# Reading a Greasy Patch with Acidic Neighbors: A Nanobody on a HIRAN Domain

The target is a HIRAN domain-containing protein from Azonexaceae, and the binder is a nanobody. The site poses a mixed chemical problem. Strand residues F6, I8, L9, A102 and A103, helix residues P68, L69 and A72, and loop residues I77, A78, L79 and L104 offer a mostly oily surface. Along the same helix sit two acids, E71 and E75, and the exposed backbone offers hydrogen-bonding groups. A binder must cover the oil without neglecting the polar parts.

Nothing here comes from a laboratory: a structure prediction model supplies the poses, and its confidence in each interface decides how each edit is called. Each mutant is compared with the parent, the best design so far, and replaces it only if it is predicted to be better.

Target sequence: MPELAFFILRCALAGSQYHALAEVGAEMAAGDRLELQREATNRHDPEAVAVLWRGQRIGYLPRTLNRPLAEALDEGIALHARITSLHLAATPWQRLELTVYAAL

Starting binder sequence: EVQLVESGGGLVQPGGSLRLSCTASGMSSLILQMGWYRQAPGNQRELAATIYVDGSITYADSVKGRFTISRDKNTVYLQMNSLKPEDTAVYYCHLNRITRRQELEDYWGQGTQVTVSS

Co-folded model of the target and the binder:
Amino acid sequence: MPELAFFILRCALAGSQYHALAEVGAEMAAGDRLELQREATNRHDPEAVAVLWRGQRIGYLPRTLNRPLAEALDEGIALHARITSLHLAATPWQRLELTVYAAL
Amino acid sequence: EVQLVESGGGLVQPGGSLRLSCTASGMSSLILQMGWYRQAPGNQRELAATIYVDGSITYADSVKGRFTISRDKNTVYLQMNSLKPEDTAVYYCHLNRITRRQELEDYWGQGTQVTVSS
């Protein structure tokens, strides 16, 4: 059953070239659920939010928009994402688009 | 309790500038958009400018090129340049948020008067 959710934003997956997307991308499809994992201890970005598919990190939310989502996660707001589109042969920043939702 | 505190309105001559600010206090939650509506006497309240959580911005056609919206965390600013008499209105700060209870709520300021007249 679909869950009730509020649309928050749509964005491209960042950093996919450094994570599991190349290994698992063939198993993925638009509509697949993604988990958002706060990485407050990330040395390169203290506002980092990792994106996971079935427990495997496939990339991050873009730095240009991650701060309000990182803060929401730190406050305990339940967020998740879903794959909007997937183009594995594209340049890294165009390979996966996701949509972020707040659960009801 | 959530409060929106607006400032920066006033009386200005045509061609002048004003900078509005609005700070949301008493909230720790996800603000989805924050911006400004305006209402002239006898008119419906209309959007002037808003900025969304992803950084995208919408301006009313009547203010494009003259107004600039920006946001720093829980404060939104509206820089109004080249002001015209038709910009005379009460300007209301507005935002939507997702609460810790996972509810969508919207909030309005009490309004600040902007008067453009010679």

## 1. S29→R with D54→K

In the parent, S29 in CDR1 makes a backbone hydrogen bond to the target's E75, and D54 in CDR2 packs against the target's L9. If you tried S29→R and D54→K together in the binder, what outcome for binding would you anticipate?

Prediction: A decline, and a large one. The parent stays. The model settles on no trustworthy placement for either new side chain, so there are no contacts to explain the loss, and the two edits cannot be judged separately.

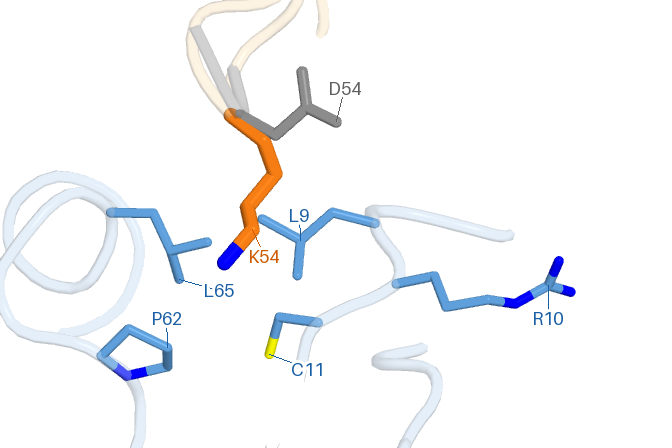
D54→K laid onto the earlier design's pose, with the old side chain gray, the new one orange, and target residues L9, R10, C11, P62 and L65 blue. Here and below, any dashes link polar atoms that lie close in one sampled model; the text goes by what most predictions agree on, which may be fewer bonds.

## 2. L30→T with I98→T

L30 in CDR1 packs on the target's I8, P68, L69 and A72. I98 in CDR3 packs on the target's F6 and A102. Would you kindly tell me whether the mutant carrying L30→T and I98→T is a gain or a loss for binding, in your view?

Prediction: Seemingly a heavy loss, so the parent stays. Again the model gives no reliable pose. A likely reason is that threonine, being more polar, suits these oily surroundings less well, though the pair does not show which position matters more.

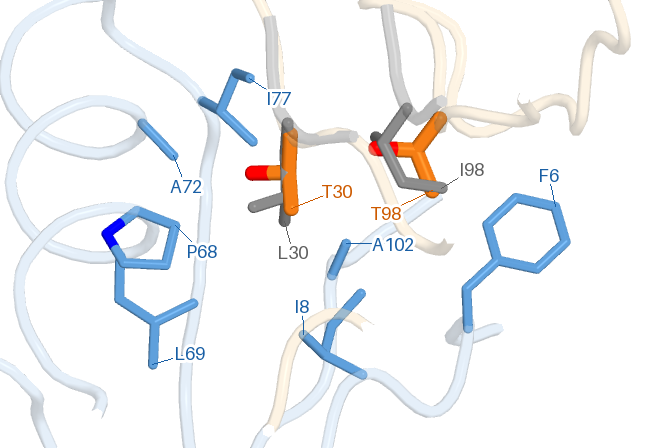
L30→T and I98→T laid onto the earlier design's pose, with target residues F6, I8, P68, L69, A72, I77 and A102.

## 3. L32→N

L32 in CDR1 packs on the target's I8. In what direction, if any, would L32→N move binding to the target?

Prediction: No clear direction; it stays about where it was, and the parent is kept. N32 now rests on the target's F6 instead of I8, while the binder's S28 loses its packing on the target's E75. The new contact may offset what is lost, which would make this position less demanding than its oily neighbor suggests.

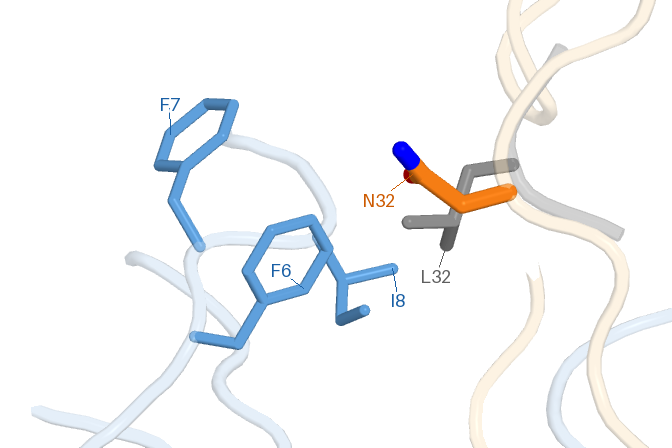
L32→N beside target residues F6, F7 and I8.

## 4. L30→M

The parent's L30 still covers the target's I8, P68, L69 and A72. What happens to affinity for the target when L30→M, another oily side chain, is introduced into the binder?

Prediction: Affinity falls, and the parent stays. M30 touches the same four target residues, so its own contacts do not explain the drop. Elsewhere, S28 loses its packing on the target's E75, and Q102 loses its packing on the target's A103. Keeping a contact list intact does not guarantee an equal interface.

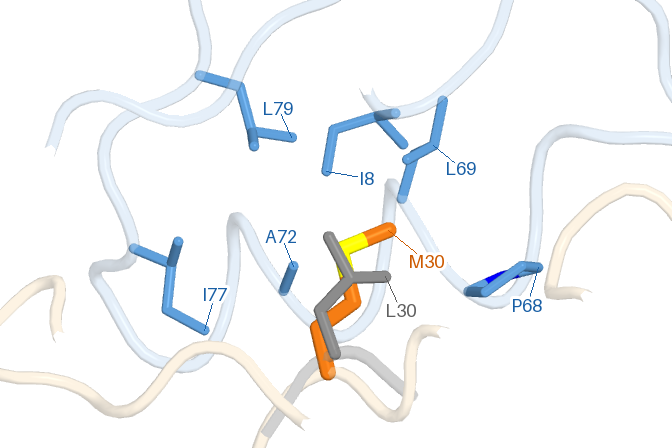
L30→M among target residues I8, P68, L69, A72, I77 and L79.

## 5. I98→L with T99→N

I98 packs on the target's F6 and A102, while its neighbor T99 only grazes the target's I77. Is it true that making I98→L and T99→N together would leave binding to the target unaffected?

Prediction: No, binding would drop. The parent stays. L98 now has only light contact with the target's I77 and A102, and N99 still grazes I77. The binder's R100 gains a hydrogen bond to the backbone of the target's E75, but L30 loses its packing on the target's L69. The weaker oily contact probably costs more than the polar one returns; which edit is responsible remains open.

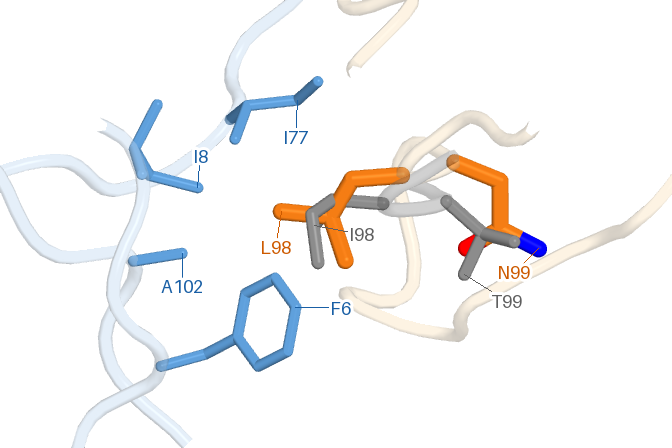
I98→L and T99→N near target residues F6, I8, I77 and A102.

## 6. L30→I

L30 packs on the target's I8, P68, L69 and A72. Isoleucine has the same number of carbons, arranged differently. Is binding to the target worse or better with L30→I?

Prediction: Worse, so the parent stays. I30 keeps the target's I8 and A72 but loses P68 and L69, and the binder's L32 lets go of I8. New polar contacts form, including a hydrogen bond from S28 to the target's E75. The likely reason is that the branched side chain covers less of the oily surface, and the polar gains do not make up for it.

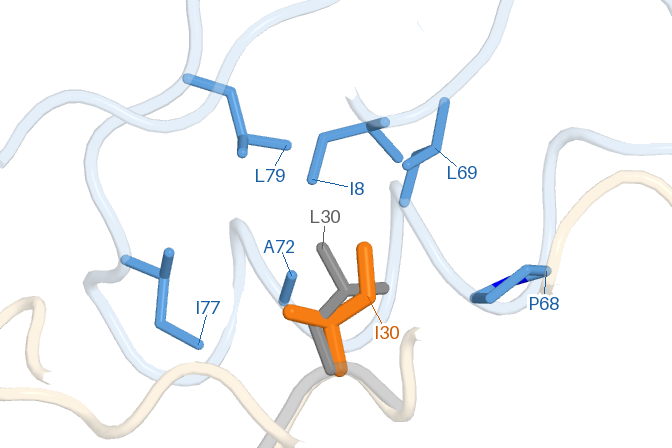
L30→I among target residues I8, P68, L69, A72, I77 and L79.

## 7. L104→Q

The binder's L104, in CDR3, packs on the target's F6. If you tried L104→Q, trading an oily side chain for a polar one, what outcome for binding would you anticipate?

Prediction: Essentially no change, and the parent is kept. Q104 still packs on the target's F6. The binder's V53 picks up the target's I8, while S28 and Q102 each lose a packing contact. Glutamine is long enough to keep lying against the ring, which may be why the swap is tolerated.

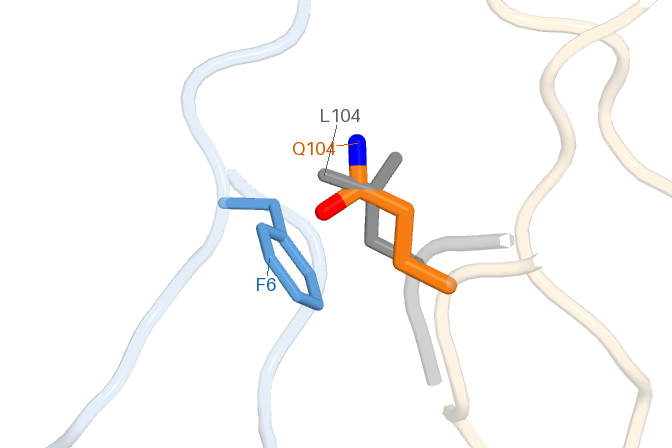
L104→Q beside target residue F6.

## 8. L30→D with L32→K

L30 packs on the target's I8, P68, L69 and A72, and L32 packs on I8. Would you kindly tell me whether putting L30→D and L32→K into one mutant is a gain or a loss for binding, in your view?

Prediction: Seemingly a loss, and a large one. The parent stays. No dependable pose emerges. Burying charges against an oily surface is costly, and D30 would also lie in a region with acids nearby, so a decline is chemically reasonable. The edits came together, so the blame cannot be divided.

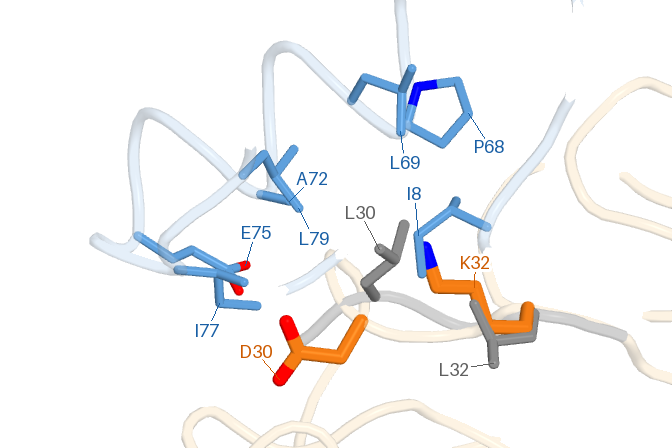
L30→D and L32→K laid onto the earlier design's pose, with target residues I8, P68, L69, A72, E75, I77 and L79.

## 9. N96→F

N96 in CDR3 has no steady contact with the target. In what direction, if any, would N96→F move binding to the target?

Prediction: Upward. This mutant becomes the parent, so F96 is carried forward. F96 lightly touches the target's F6, while I98 gives up its packing on F6 and S28 its packing on E75. A plausible reason is that an aromatic ring suits the oily, aromatic F6 better than a polar amide does, though the contact is slight and does not fully account for the gain.

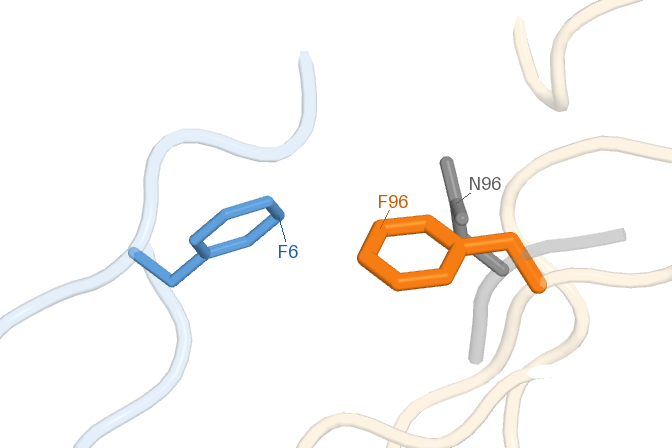
N96→F beside target residue F6.

## 10. L30→V with Q102→I

L30 keeps its four oily partners, the target's I8, P68, L69 and A72. The binder's Q102, in CDR3, packs on the target's I77 and A78, and its side chain hydrogen-bonds to the backbone of A78 and A103. What happens to affinity for the target when L30→V and Q102→I are introduced into the binder?

Prediction: Affinity falls, and the F96 parent stays. V30 reaches only the target's A72 and I77. I102 packs on the target's A102, A103 and L104, but has no way to make the side-chain hydrogen bonds. Lost coverage at 30 and lost hydrogen bonds at 102 could both contribute; the pair does not separate them.

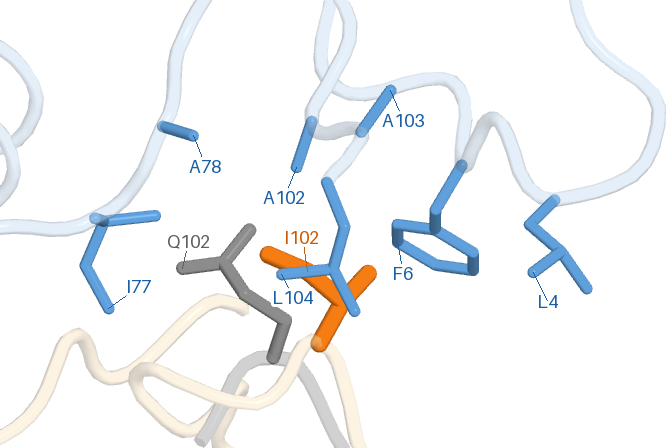
Q102→I near target residues L4, F6, I77, A78, A102, A103 and L104.

## 11. M27→N with Q102→F

M27 in CDR1 grazes the target's E75. Q102 packs on the target's I77 and A78 and hydrogen-bonds to the backbone of A78 and A103. Is it true that M27→N and Q102→F together would leave binding to the target unaffected?

Prediction: No, binding would drop sharply. The parent stays. N27 still grazes E75. F102 packs on five target residues, A5, F6, A102, A103 and L104, yet the hydrogen bonds are gone. Their loss is the likeliest reason, since more oily contact does not rescue the design, but M27→N may share the blame.

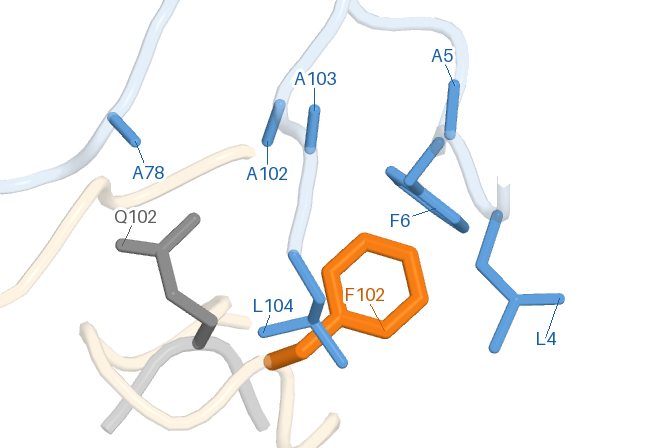
Q102→F near target residues L4, A5, F6, A78, A102, A103 and L104.

## 12. L30→I, now beside F96

The earlier L30→I mutant lacked F96; the present parent has it. L30 again packs on the target's I8, P68, L69 and A72. Is binding to the target worse or better with L30→I?

Prediction: Worse, this time by a large margin, so L30 stays. I30 packs only on the target's A72 and I77, losing I8, P68 and L69. Reduced oily coverage is again the probable reason.

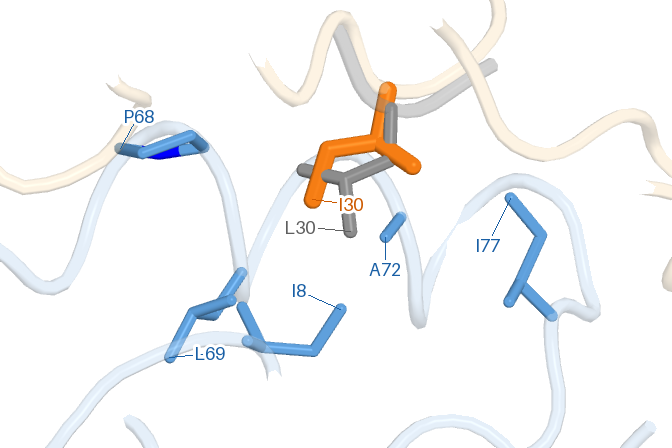
L30→I among target residues I8, P68, L69, A72 and I77.

## 13. S29→G

S29 makes a backbone hydrogen bond to the target's E75. If you tried S29→G, removing the side chain altogether, what outcome for binding would you anticipate?

Prediction: An improvement. This mutant becomes the parent, carrying G29 along with F96. The hydrogen bond to E75 survives, as it can, because the backbone makes it. The binder's R100 also forms a salt bridge with E75, and V53 packs on the target's I8. The added pairing of opposite charges may explain the gain.

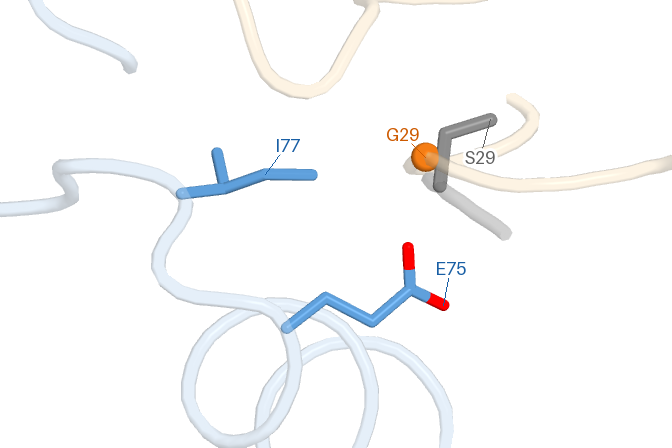
S29→G near target residues E75 and I77.

## 14. S28→T

S28 in CDR1 has only light contact with the target's E75. Would you kindly tell me whether the S28→T mutant is a gain or a loss for binding, in your view?

Prediction: Seemingly neither; a wash. The parent stays. T28 grazes E75 just as S28 does. Threonine keeps the hydroxyl and adds only a little bulk, which fits the lack of change.

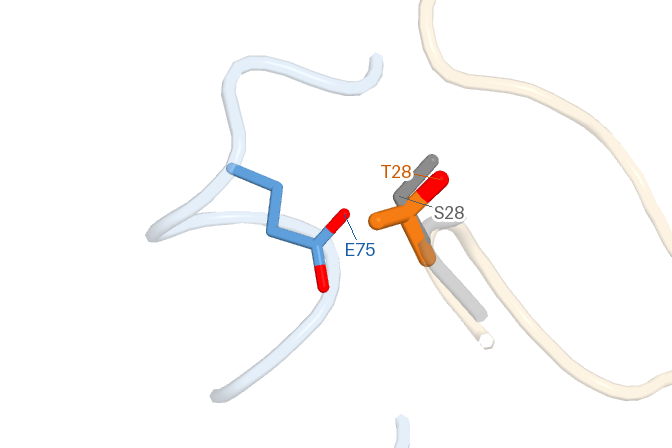
S28→T beside target residue E75.

## 15. V53→M

V53 in CDR2 packs on the target's I8 and P68. In what direction, if any, would V53→M, a longer oily side chain, move binding to the target?

Prediction: Downward, so V53 stays. M53 packs on I8 and P68 and adds the target's L9 and L69. The contacts therefore point the other way and do not explain the result. One possibility is that holding a longer, more flexible side chain in place has a cost.

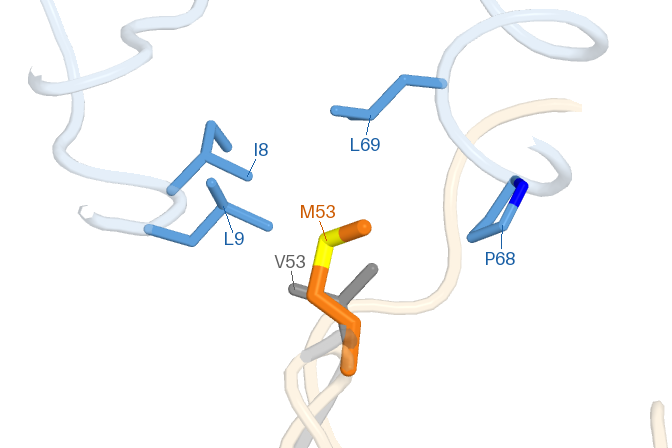
V53→M among target residues I8, L9, P68 and L69.

## 16. S28→I with G29→S

S28 grazes the target's E75, and G29 holds its backbone hydrogen bond to the same acid. What happens to affinity for the target when S28→I and G29→S are introduced into the binder?

Prediction: Affinity falls, and the parent keeps S28 and G29. I28 still grazes E75, and S29 still hydrogen-bonds to it, but R100 loses its salt bridge with E75. That lost charge pairing is a likely contributor. G29→S reverses an edit already predicted to help, yet S28→I could also matter.

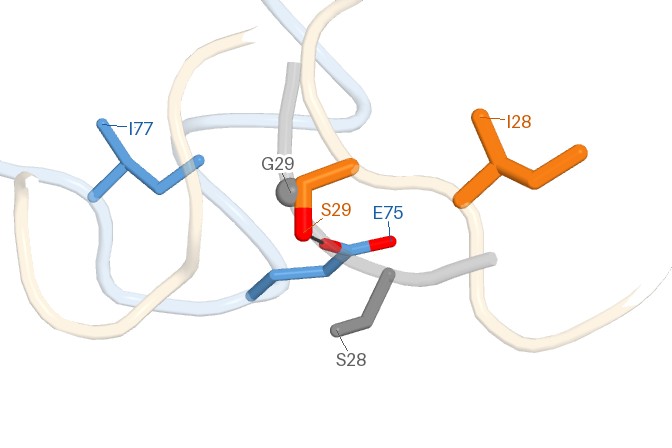
S28→I and G29→S near target residues E75 and I77.

## 17. I98→L with L104→R

I98 now makes light contact with the target's I77, A102, A103 and L104, and the binder's L104 packs on the target's F6. Is it true that I98→L and L104→R together would leave binding to the target unaffected?

Prediction: Yes, essentially unaffected, and the parent is kept. L98 lightly touches the target's I8, I77 and A102, and R104 still packs on F6. The binder's Y52 gains a hydrogen bond to the backbone of I8, while V53 loses its packing there. These shifts may cancel out.

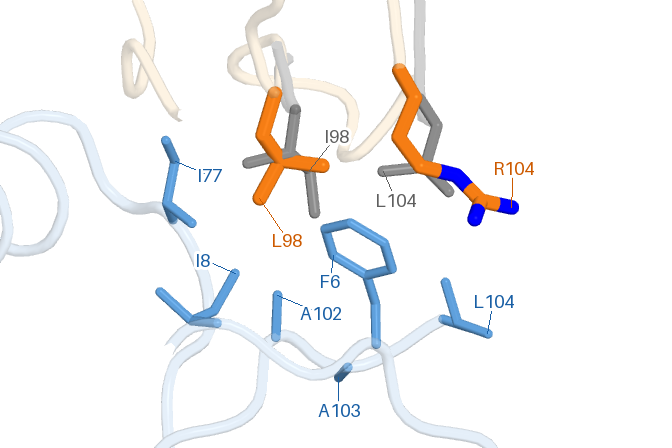
I98→L and L104→R near target residues F6, I8, I77, A102, A103 and L104.

## 18. I98→L with D106→N

I98 lightly touches the target's I77, A102, A103 and L104. D106, also in CDR3, has no steady contact with the target. Is binding to the target worse or better with I98→L and D106→N together?

Prediction: Better, and both edits are carried forward. L98 now packs firmly on the target's I77 and A102, V53 reaches L9, and the binder's L104 meets the target's L104. R100 gives up its salt bridge with E75. Fuller oily packing may outweigh that loss, but N106 still touches nothing steadily, and the pair leaves its share unknown.

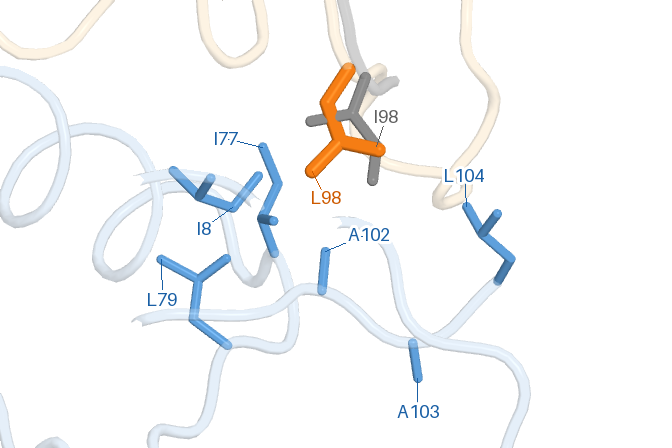
I98→L near target residues I8, I77, L79, A102, A103 and L104.

## The final design

The last mutant is the overall best, predicted to be far better than the start. It carries S29→G, N96→F, I98→L and D106→N.

Final binder sequence: EVQLVESGGGLVQPGGSLRLSCTASGMSGLILQMGWYRQAPGNQRELAATIYVDGSITYADSVKGRFTISRDKNTVYLQMNSLKPEDTAVYYCHLFRLTRRQELENYWGQGTQVTVSS

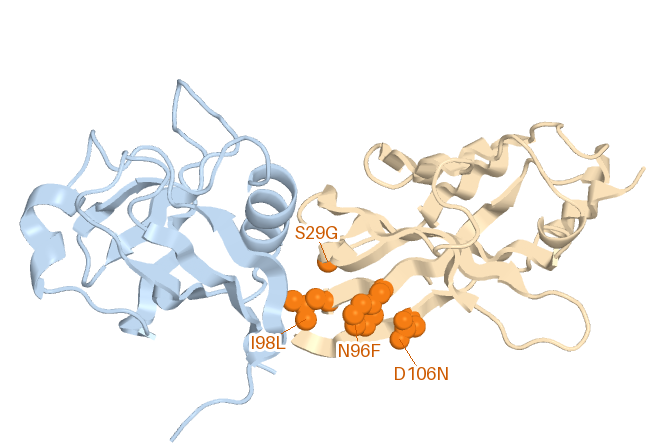
The whole final complex, with the target pale blue, the binder pale orange, and the side chains that differ from the start shown as orange spheres.

## What this target wants from a binder

The predictions favor leucine at binder position 30, over the target's I8, P68, L69 and A72. Isoleucine lowers the prediction in both parents, methionine does so despite equal contacts, and valine, threonine and aspartate appear only in losing pairs. Shape seems to matter here as well as oiliness.

At position 102, keep glutamine, whose side chain hydrogen-bonds to the backbone of the target's A78 and A103. Isoleucine and phenylalanine gain oily contact but lose those bonds, and both of their mutants decline, though each had a second edit.

At 96, an aromatic ring near the target's F6 is favored over asparagine. At 29, glycine is favored over serine, and the backbone still bonds to E75; arginine appears only in a failed pair. At 53, valine is preferred to the longer methionine.

Leucine at 98 depends on its company: it appears in a losing, a neutral and a winning pair, so its own value is unsettled. Position 104 tolerates glutamine, and arginine in a neutral pair, against F6. Positions 28 and 32 accept threonine and asparagine respectively.

For the acids, the binder's K73 forms a salt bridge with the target's E71 and was never varied. R100 near E75 looks useful, but its salt bridge is not essential, since the best design lacks it. Above all, avoid trading the oily contact at 30 or the hydrogen bonds at 102 for a longer contact list: the predictions repeatedly show that more contacts need not mean a better interface.